The surface covered by this antibody Fv lies on RelG, a bacterial toxin. It spans a helical face, where hydrophobic side chains sit among lysines and arginines, and neighboring strands that carry both acidic and basic groups. Nothing here was measured in an experiment: all structures and binding effects are computational predictions.

Target sequence: MAWRAELSPRALKQLSKLDKPTARRIIDYLRETASGEDPRSRGKGLTGNLAGLWRYRVGNYRIIASIEDDELLILAINIDHRSRIYR

Starting Fv: VH: QVQLQQSGPRLVRPSQTLSLTCAISGDSLNKRGVSWSWIRQSPSRGLEWLGRTWLKYGRVDDYAVSVKSRITVNPDTSRNQFTLQLNSVTPEDTALYYCARGVRSALSPHPTFDYWGQGTLVTVSS VL: QSALTQPASVSGSPGQSITISCTGTSSDFGFDGSVSWYQQHPDKAPKVLLYEVSKRASGVSSRFSGSKSGNTASLTISGLQAEDQADYHCSSTRNLIIDVFGGGTKLTVL

Predicted complex (target, then binder):
């Protein structure tokens, strides 16, 4: 069984505001992460208000994801620049 | 079986607001990978996508640049329907209006409009 | 804004194959170059034929096929039949979130 990656509508809209090479890098990162055996082998688990979510980094961007084990799904829900609003 | 049923007025005066409703049966508004769009058609412009709403994982709306300042697409989950509101209409807004379901797969940005309403011809004139 | 360019009309005889083109810029097609195609008979809503360039929607005949090379997508209808007489529209998504349609192609079956 293989993992799959998907973009939430919010994440897709955030990608639409980035230059194409950067958006491509983020998409390729998500695809590569899903092709592996363990989506949690990269990134870091979040705590506090975002407990239960996962965070990946690509360049100066962070990807907040929900890892749905029952569906083998990595759902990217937020993509934002690290330096904006320390969240 | 998914069906989209449209309703709304067919004649609207200039400067007024055009409101159309699309009722959905056989599916849910709040479904992953699904958006709900309005698309219009006229002889001079052909098919023109106006806007969409996504509900699952928080509401996100996207609107065409040409109408962005005048359009709202509103979902109503309790009635399983969504509406088009287009403000300050002119005769150039005369068109056949469709609602449509858009389905997007995985990491692809482009949706497939797999179910369409029956169409509502709206005339904007005095 | 750029629009997807289609020929205004195409014609063919029963049993022949015809191809309808759809040309845009790289920004008119998303990262994966995804394109969908719609058939519209007079006084009816469009019906999806193909999605993701070449995948057939449920119930669509294998006579309909799609391809894309560079910034030009193509719909091919083989074994042309009278009921294929209709308008055909291509669609994609510009800048990841703005859906666009081609101008439409009227297919006449002679």
């Amino acid at each position: 069984m293989a993992w799959r990656a998907e973009l939430s509508p919010r994440a897709l809209k955030q990608l639409s505001k980035l230059d194409k090479p950067t958006a491509r890098r983020i998409i390729d990162y998500l695809r590569e992460t899903a092709s592996g055996e363990d989506p949690r082998s990269r990134g870091k688990g979040l705590t506090g208000n975002l407990a239960g979510l996962w965070r990946y980094r690509v360049g100066n961007y962070r990807i907040i994801a929900s890892i749905e084990d029952d569906e083998l799904l990595i759902l990217a829900i937020n993509i934002d620049h690290r330096s904006r609003i320390y969240r | 079986q998914v069906q989209l049923q449209q309703s709304g007025p067919r004649l609207v005066r200039p400067s007024q607001t055009l409101s159309l409703t699309c009722a959905i049966s056989g599916d849910s508004l709040n479904k992953r990978g699904v958006s709900w769009s309005w698309i219009r058609q006229s002889p001079s412009r052909g098919l023109e996508w106006l806007g969409r709403t996504w509900l699952k994982y928080g509401r996100v709306d996207d609107y065409a640049v040409s109408v962005k300042s005048r359009i709202t697409v509103n979902p109503d989950t309790s009635r399983n329907q969504f509406t088009l509101q287009l403000n300050s209409v002119t005769p150039e807004d005369t068109a056949l209006y469709y609602c449509a379901r858009g389905v997007r797969s995985a990491l692809s940005p482009h949706p497939t409009f797999d179910y369409w309403g029956q169409g509502t011809l709206v005339t904007v004139s005095s | 804004q750029s629009a997807l360019t289609q020929p205004a009309s195409v014609s063919g005889s029963p049993g022949q194959s015809i191809t309808i083109s759809c040309t845009g810029t790289s920004s008119d097609f998303g990262f994966d170059g995804s394109v969908s195609w719609y058939q519209q008979h007079p006084d009816k809503a469009p019906k999806v034929l193909l999605y993701e360039v070449s995948k057939r929607a449920s119930g669509v005949s294998s006579r309909f096929s799609g391809s894309k090379s560079g910034n030009t997508a193509s719909l091919t209808i083989s074994g042309l039949q009278a009921e294929d007489q209709a308008d055909y529209h291509c669609s994609s998504t510009r800048n990841l979130i703005i859906d666009v349609f081609g101008g439409g192609t009227k297919l006449t079956v002679l």

Binder residues carry H: for the heavy chain or L: for the light chain, and residues without a prefix belong to RelG. Numbering runs sequentially along each chain and follows no antibody scheme. Each variant is made from, and compared with, the working design, meaning the best one so far.

What happens when H:Val60Tyr puts an aromatic ring into CDR-H2?

Prediction: Predicted affinity is much lower, and valine stays. Both side chains rest against target Pro9 and Arg10, while elsewhere H:Arg32 trades its salt bridge with Glu6 for one with Glu68. The ring may be too bulky for this spot at the start of a helix, although the local contacts do not show why.

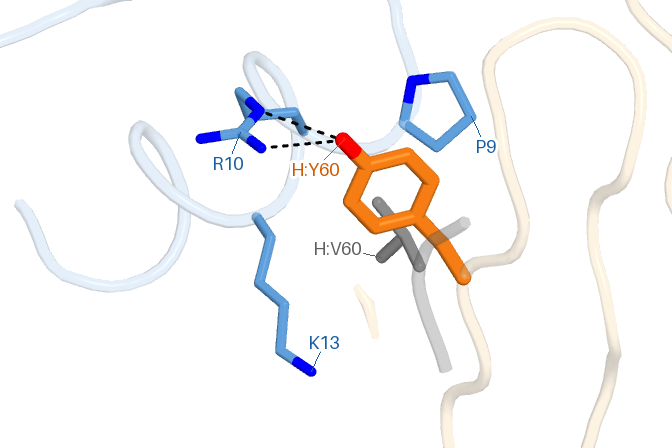
H:Val60Tyr beside target Pro9, Arg10 and Lys13, with the old side chain gray, the new one orange and target residues blue. Dashes in these pictures mark polar contacts in a single prediction; the text follows the consensus of the predictions, so the two can differ.

How does H:Val60Ile fare at the same position?

Prediction: This mutation is predicted to be tolerated, with no clear gain, so it is not kept. Isoleucine meets Pro9 and Arg10 just as valine does. The site seems to accept an extra carbon on a branched aliphatic side chain much more readily than a ring.

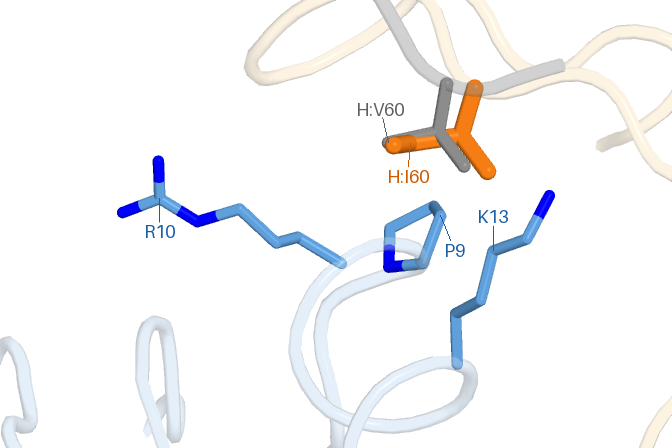
H:Val60Ile with target Pro9, Arg10 and Lys13.

What does exchanging one aromatic for another, H:Trp54Tyr, do in CDR-H2?

Prediction: It is predicted to boost binding and enters the working design. Tryptophan and tyrosine both lie against target Pro9, so no new contact accounts for the gain. Aromatic faces generally pair well with proline rings, and the smaller ring may fit this one more comfortably.

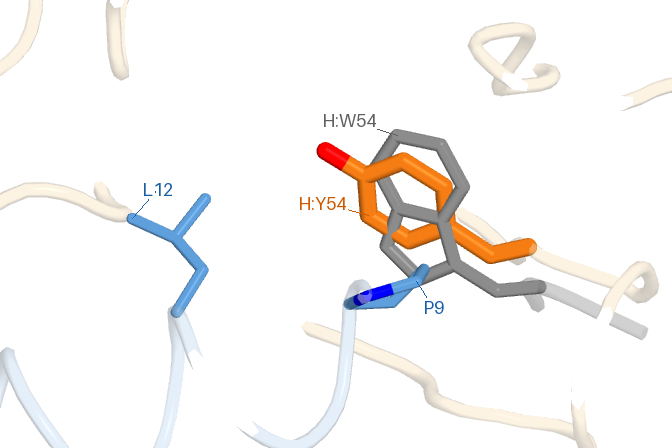
H:Trp54Tyr with target Pro9 and Leu12.

How does CDR-H3 respond to H:Ala106Val?

Prediction: The predicted effect is strongly negative, and alanine is retained. Alanine only grazes Ala5, Glu6 and Leu7 on a target strand, whereas valine presses against Arg4 and Ala5. Closer side-chain contact need not help: a branched residue may keep the loop's backbone from settling beside the strand.

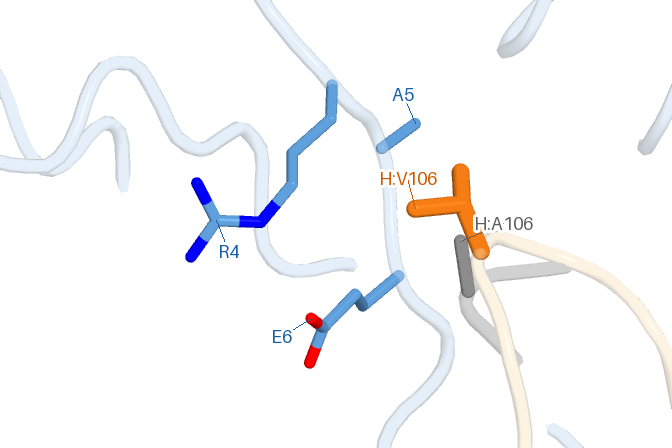
H:Ala106Val with target Arg4, Ala5 and Glu6.

What follows from H:Lys56Tyr/H:Val60Tyr/L:Phe31Trp, which alters CDR-H2 and CDR-L1 together?

Prediction: The combination is computed to be highly unfavorable and is dropped. At H:56, a glancing contact moves from Pro9 to Leu75, and H:Tyr60 again sits on Pro9 and Arg10. L:Phe31 lies against Lys20, Arg24 and Ile27, with a backbone hydrogen bond to Arg24. Tryptophan keeps only Ile27 of these and turns toward Leu7, Leu12 and Leu15. Given its earlier result, H:Val60Tyr is a plausible cause, but the other mutations cannot be judged separately.

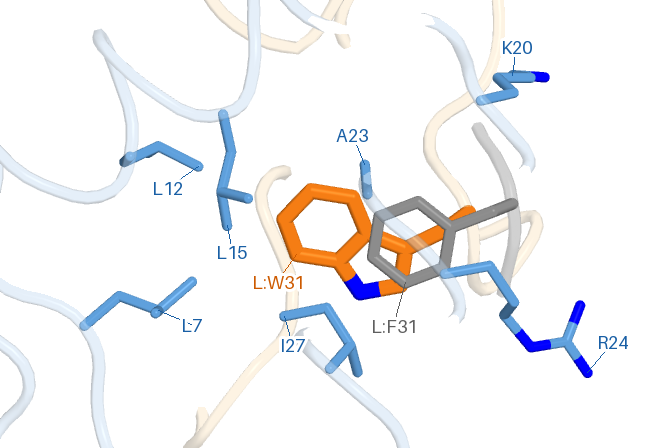
L:Phe31Trp with target Leu7, Leu12, Leu15, Lys20, Ala23, Arg24 and Ile27.

What is the effect of removing a CDR-L1 hydroxyl with L:Ser27Ala?

Prediction: Predicted affinity is about the same, and serine remains. Either residue merely brushes target Lys20, which suggests that the hydroxyl does little at this edge of the interface.

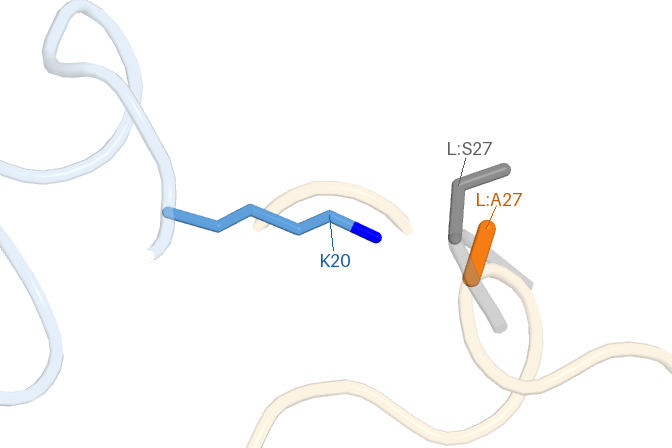
L:Ser27Ala with target Lys20.

How does an acidic side chain fare in CDR-H2, as H:Tyr54Asp?

Prediction: The mutation is predicted to be severely damaging, so tyrosine stays. Aspartate still touches Pro9; elsewhere H:Tyr57 gains contact with Ser8 and L:Phe31 stops packing against Arg24. A carboxylate is costly to remove from water, and it is probably a poor substitute for an aromatic face against a nonpolar proline.

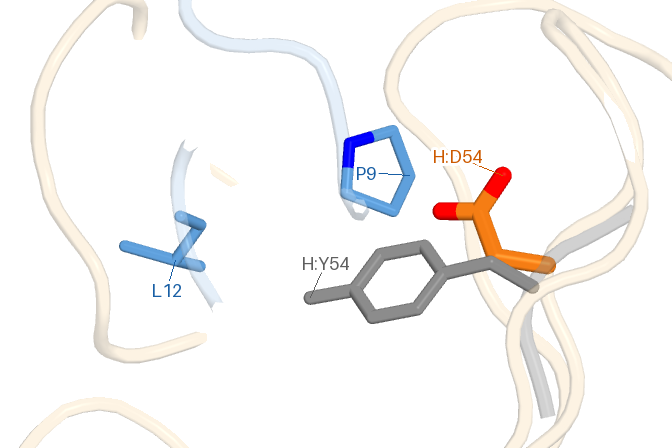
H:Tyr54Asp with target Pro9 and Leu12.

What does H:Tyr57Phe do in the same loop?

Prediction: The predicted effect is neutral, leaving the working design unchanged. Both rings lean on target Leu75, a hydrophobic contact that apparently has no need of the hydroxyl.

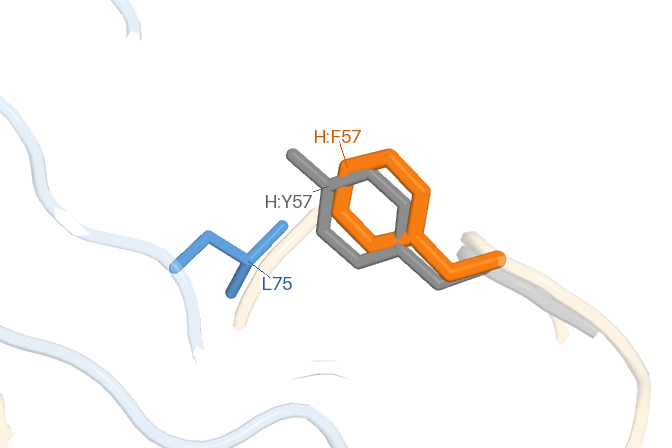
H:Tyr57Phe with target Leu75.

What happens when H:Tyr54Val replaces a ring with a small aliphatic group?

Prediction: It is predicted to diminish binding and is set aside. Valine keeps the Pro9 contact, but H:Val60 loses its contact with Arg10. Valine costs less than aspartate, so nonpolar character seems to help at H:54, with a tyrosine-sized ring fitting better than either a short side chain or tryptophan.

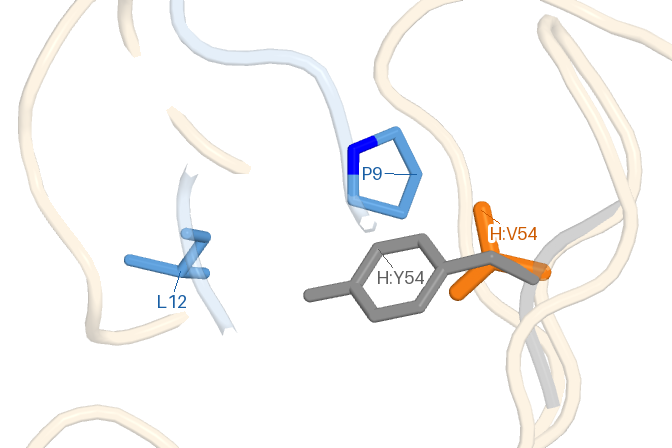
H:Tyr54Val with target Pro9 and Leu12.

How does H:Tyr54Phe/L:Phe31Tyr/L:Leu96Thr, spanning CDR-H2, CDR-L1 and CDR-L3, compare?

Prediction: Together these mutations are predicted to be tolerated, without a gain that would carry them forward. Phenylalanine preserves the ring on Pro9, although H:Val60 loses touch with Arg10. Threonine at L:96 keeps Ser16 but gives up Leu12 and Leu15. L:Tyr31 shifts its packing from Lys20 and Arg24 to those leucines and Ala23, retaining Ile27 and the backbone hydrogen bond to Arg24. The backbone of L:Phe29 also gains a hydrogen bond to Lys20. One light-chain residue may be covering the hydrophobic surface that another vacates.

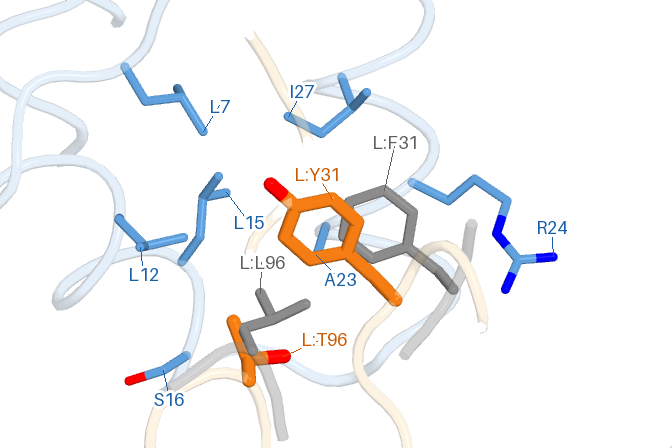
L:Phe31Tyr/L:Leu96Thr with target Leu7, Leu12, Leu15, Ser16, Ala23, Arg24 and Ile27.

What comes of placing a positive charge in CDR-L3 with L:Ile97Arg?

Prediction: Predicted affinity is far lower, and isoleucine is kept. Isoleucine fits against Leu12, Lys13 and Ser16. Arginine adds a hydrogen bond to Ser16, but it loses Leu12 and brings its charge close to Lys13, whose salt bridge with framework residue H:Asp62 disappears. Repulsion and the lost interactions probably outweigh the new bond.

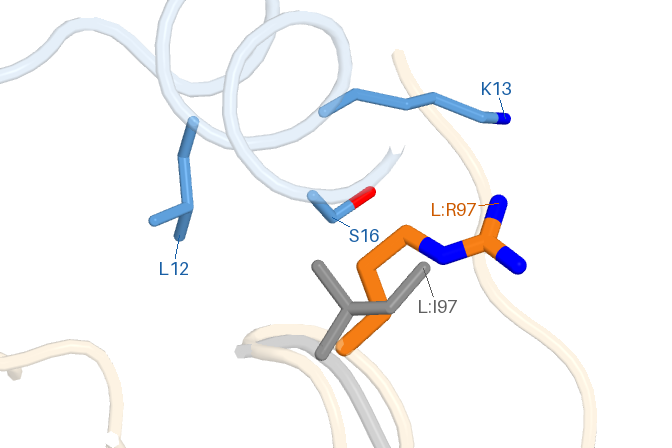
L:Ile97Arg with target Leu12, Lys13 and Ser16.

What results from H:Gly33Arg/L:Asp32Tyr/L:Leu96Phe, which enlarges residues in CDR-H1, CDR-L1 and CDR-L3?

Prediction: This variant is predicted to be advantageous and becomes the working design. Neither H:Gly33 nor L:Asp32 has a lasting contact with the target. In their place, arginine forms a salt bridge with Glu6, despite lying near Arg4, and tyrosine meets Ile27 and Arg31, hydrogen bonding to the latter. Phenylalanine at L:96 keeps Leu12, Leu15 and Ser16 and extends to Ala23 and Ile27. Charge pairing and fuller hydrophobic coverage could both contribute, but no single mutation can be credited.

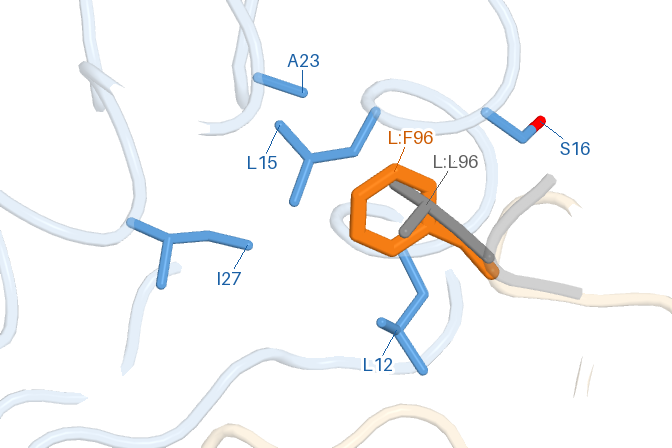
L:Leu96Phe with target Leu12, Leu15, Ser16, Ala23 and Ile27.

How does the charge-preserving mutation H:Arg104Lys fare in CDR-H3?

Prediction: It is computed to be unfavorable, so arginine stays. Lysine likewise hydrogen bonds to the backbone of Leu7 and touches Leu12, and H:Arg33 even gains a salt bridge with Glu71. The contacts leave the loss unexplained, though arginine's flat guanidinium group may offer better geometry.

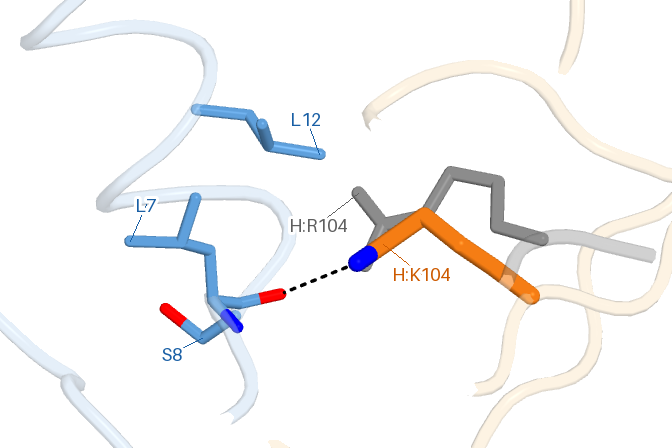
H:Arg104Lys with target Leu7, Ser8 and Leu12.

What is the outcome of H:Val60Ile/L:Tyr32Glu/L:Phe96Val?

Prediction: The predicted effect is negative, and none of the mutations is adopted. H:Ile60 keeps Pro9 and Arg10, but glutamate at L:32 loses tyrosine's hold on Ile27 and Arg31, and valine at L:96 reaches only Leu12 and Ser16. L:Asn95 also loses its packing and hydrogen bond with Ser16, and L:Phe31 its packing with Arg24, while H:Ala106 gains contact with Glu6. Since H:Val60Ile alone is neutral in an earlier design, thinner light-chain coverage of the helical face is the likelier cause.

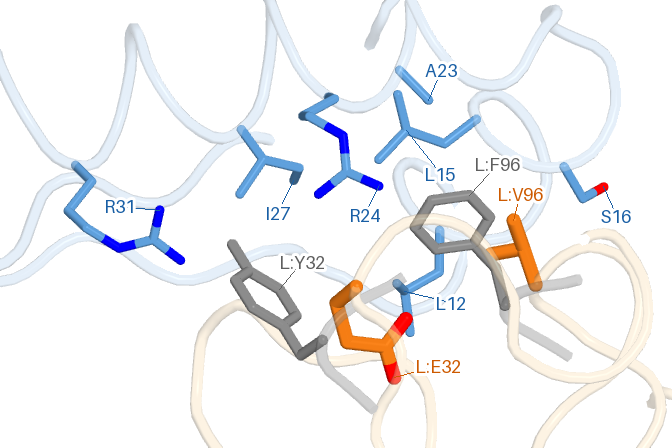
L:Phe96Val/L:Tyr32Glu with target Leu12, Leu15, Ser16, Ala23, Arg24, Ile27 and Arg31.

What does H:Leu107Ile/L:Phe31Gln/L:Asn95Glu do across CDR-H3, CDR-L1 and CDR-L3?

Prediction: The set is predicted to diminish binding and is discarded. Isoleucine at H:107 keeps Ala5, Leu7 and Arg31, loses Glu6 and adds Ile27 and Leu30. Glutamine at L:31 replaces ring contacts on Lys20, Ala23 and Arg24 with a hydrogen bond to Arg24. Glutamate at L:95 scarcely reaches Ser16, forfeiting asparagine's hydrogen bond to that residue's backbone. New contacts from L:Asp28 to Lys20 and from L:Tyr32 to Arg24 apparently do not compensate, though the individual effects cannot be separated.

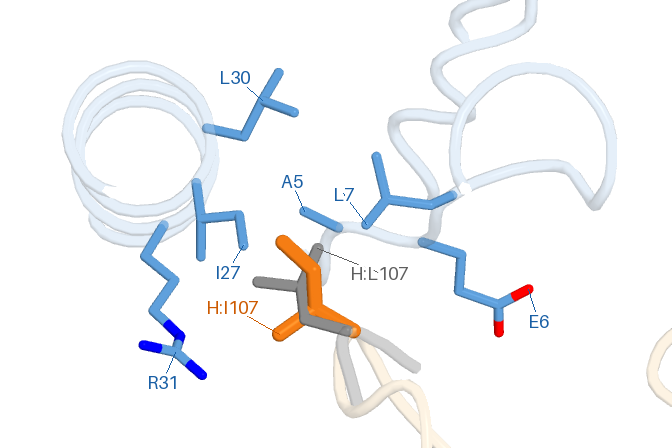
H:Leu107Ile with target Ala5, Glu6, Leu7, Ile27, Leu30 and Arg31.

What happens when H:Ala106Gly takes a methyl group out of CDR-H3?

Prediction: Predicted affinity is higher, and glycine joins the working design. Where alanine only skims the target strand, glycine's backbone hydrogen bonds to Glu6 and to the backbone of Leu7. In addition, H:Arg33 pairs with Glu71, L:Tyr32 contacts Arg24, and H:Arg32 is no longer close to the like charge of Arg4. Glycine's small size and flexibility probably let the loop approach the strand, which also fits the large penalty for valine.

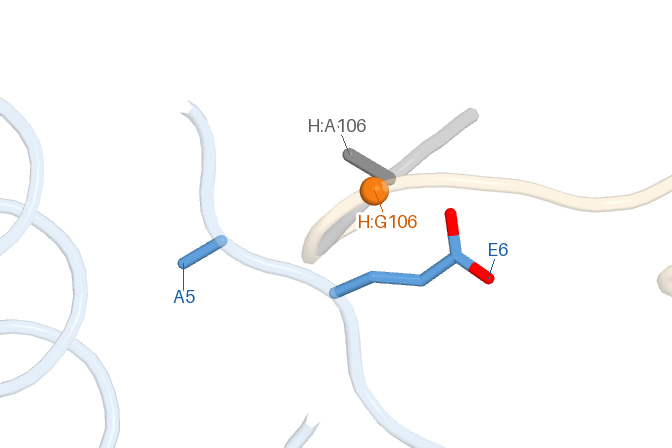
H:Ala106Gly with target Ala5 and Glu6.

How does the heavy-chain combination H:Arg33Gly/H:Arg104Lys/H:Gly106Asp fare?

Prediction: It is computed to be very unfavorable, and the working design stands. Glycine at H:33 loses the salt bridges with Glu6 and Glu71. H:Lys104 touches Leu12 but has no hydrogen bond to Leu7, and H:Asp106 makes only faint contact with the strand, without glycine's backbone bonds. H:Arg32 switches from Glu68 to Glu6 and is again near Arg4. The loss probably reflects a looser grip on the strands, with each mutation's share unknown.

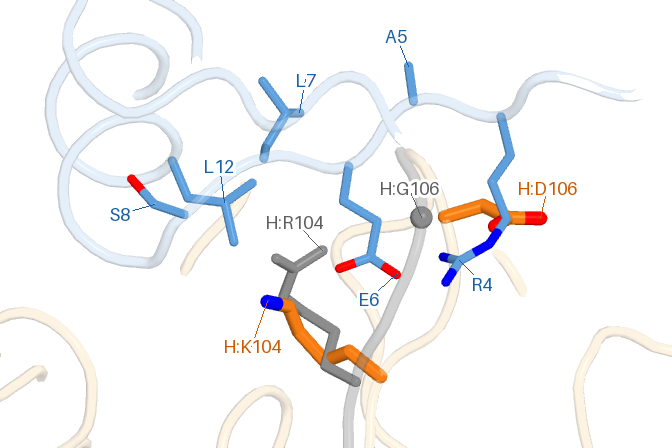
H:Gly106Asp/H:Arg104Lys with target Arg4, Ala5, Glu6, Leu7, Ser8 and Leu12.

The best design overall carries H:Gly33Arg/H:Trp54Tyr/H:Ala106Gly/L:Asp32Tyr/L:Leu96Phe. Its predicted affinity is much higher than that of the starting Fv, and its interface is modelled with confidence.

Final Fv: VH: QVQLQQSGPRLVRPSQTLSLTCAISGDSLNKRRVSWSWIRQSPSRGLEWLGRTYLKYGRVDDYAVSVKSRITVNPDTSRNQFTLQLNSVTPEDTALYYCARGVRSGLSPHPTFDYWGQGTLVTVSS VL: QSALTQPASVSGSPGQSITISCTGTSSDFGFYGSVSWYQQHPDKAPKVLLYEVSKRASGVSSRFSGSKSGNTASLTISGLQAEDQADYHCSSTRNFIIDVFGGGTKLTVL

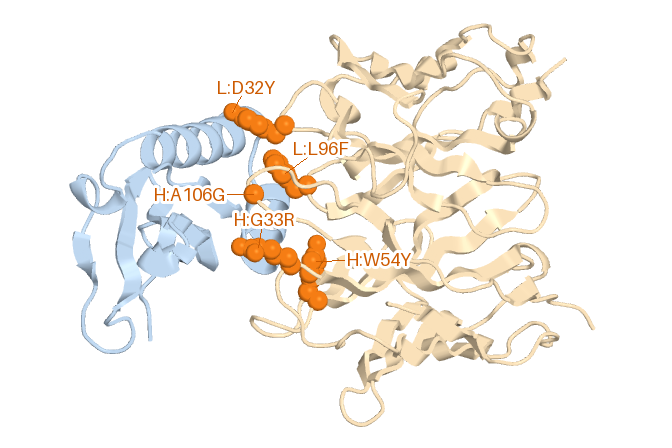
The whole final complex, with RelG pale blue, the binder pale orange and the side chains that differ from the start shown as orange spheres.

Along RelG's strands, the predictions favor a close backbone approach: glycine at H:106 beside Glu6 and Leu7, and arginine at H:104 bonding to the Leu7 backbone. In the model, H:Leu107 bridges strand and helix, while H:Arg32 and H:Arg33 between them pair with Glu6, Glu68 and Glu71. Around Pro9, the preference is for tyrosine at H:54, with phenylalanine a possible alternative, and for valine or isoleucine at H:60.

On the helical face, the predictions favor broad hydrophobic coverage, with L:Phe96 over Leu12, Leu15, Ala23 and Ile27, and L:Tyr32 resting on Ile27 while hydrogen bonding to Asp28 and Arg31. Support for these two, as for H:Arg33, comes only from combined mutations. A nonpolar L:Ile97 suits the site beside Lys13 and leaves its salt bridge with H:Asp62 intact. The changes to avoid, as computed, are added bulk at H:106, tyrosine at H:60, a small or acidic residue at H:54, lysine at H:104, a positive charge at L:97 and, probably, stripping the aromatic rings from the light-chain side of the interface.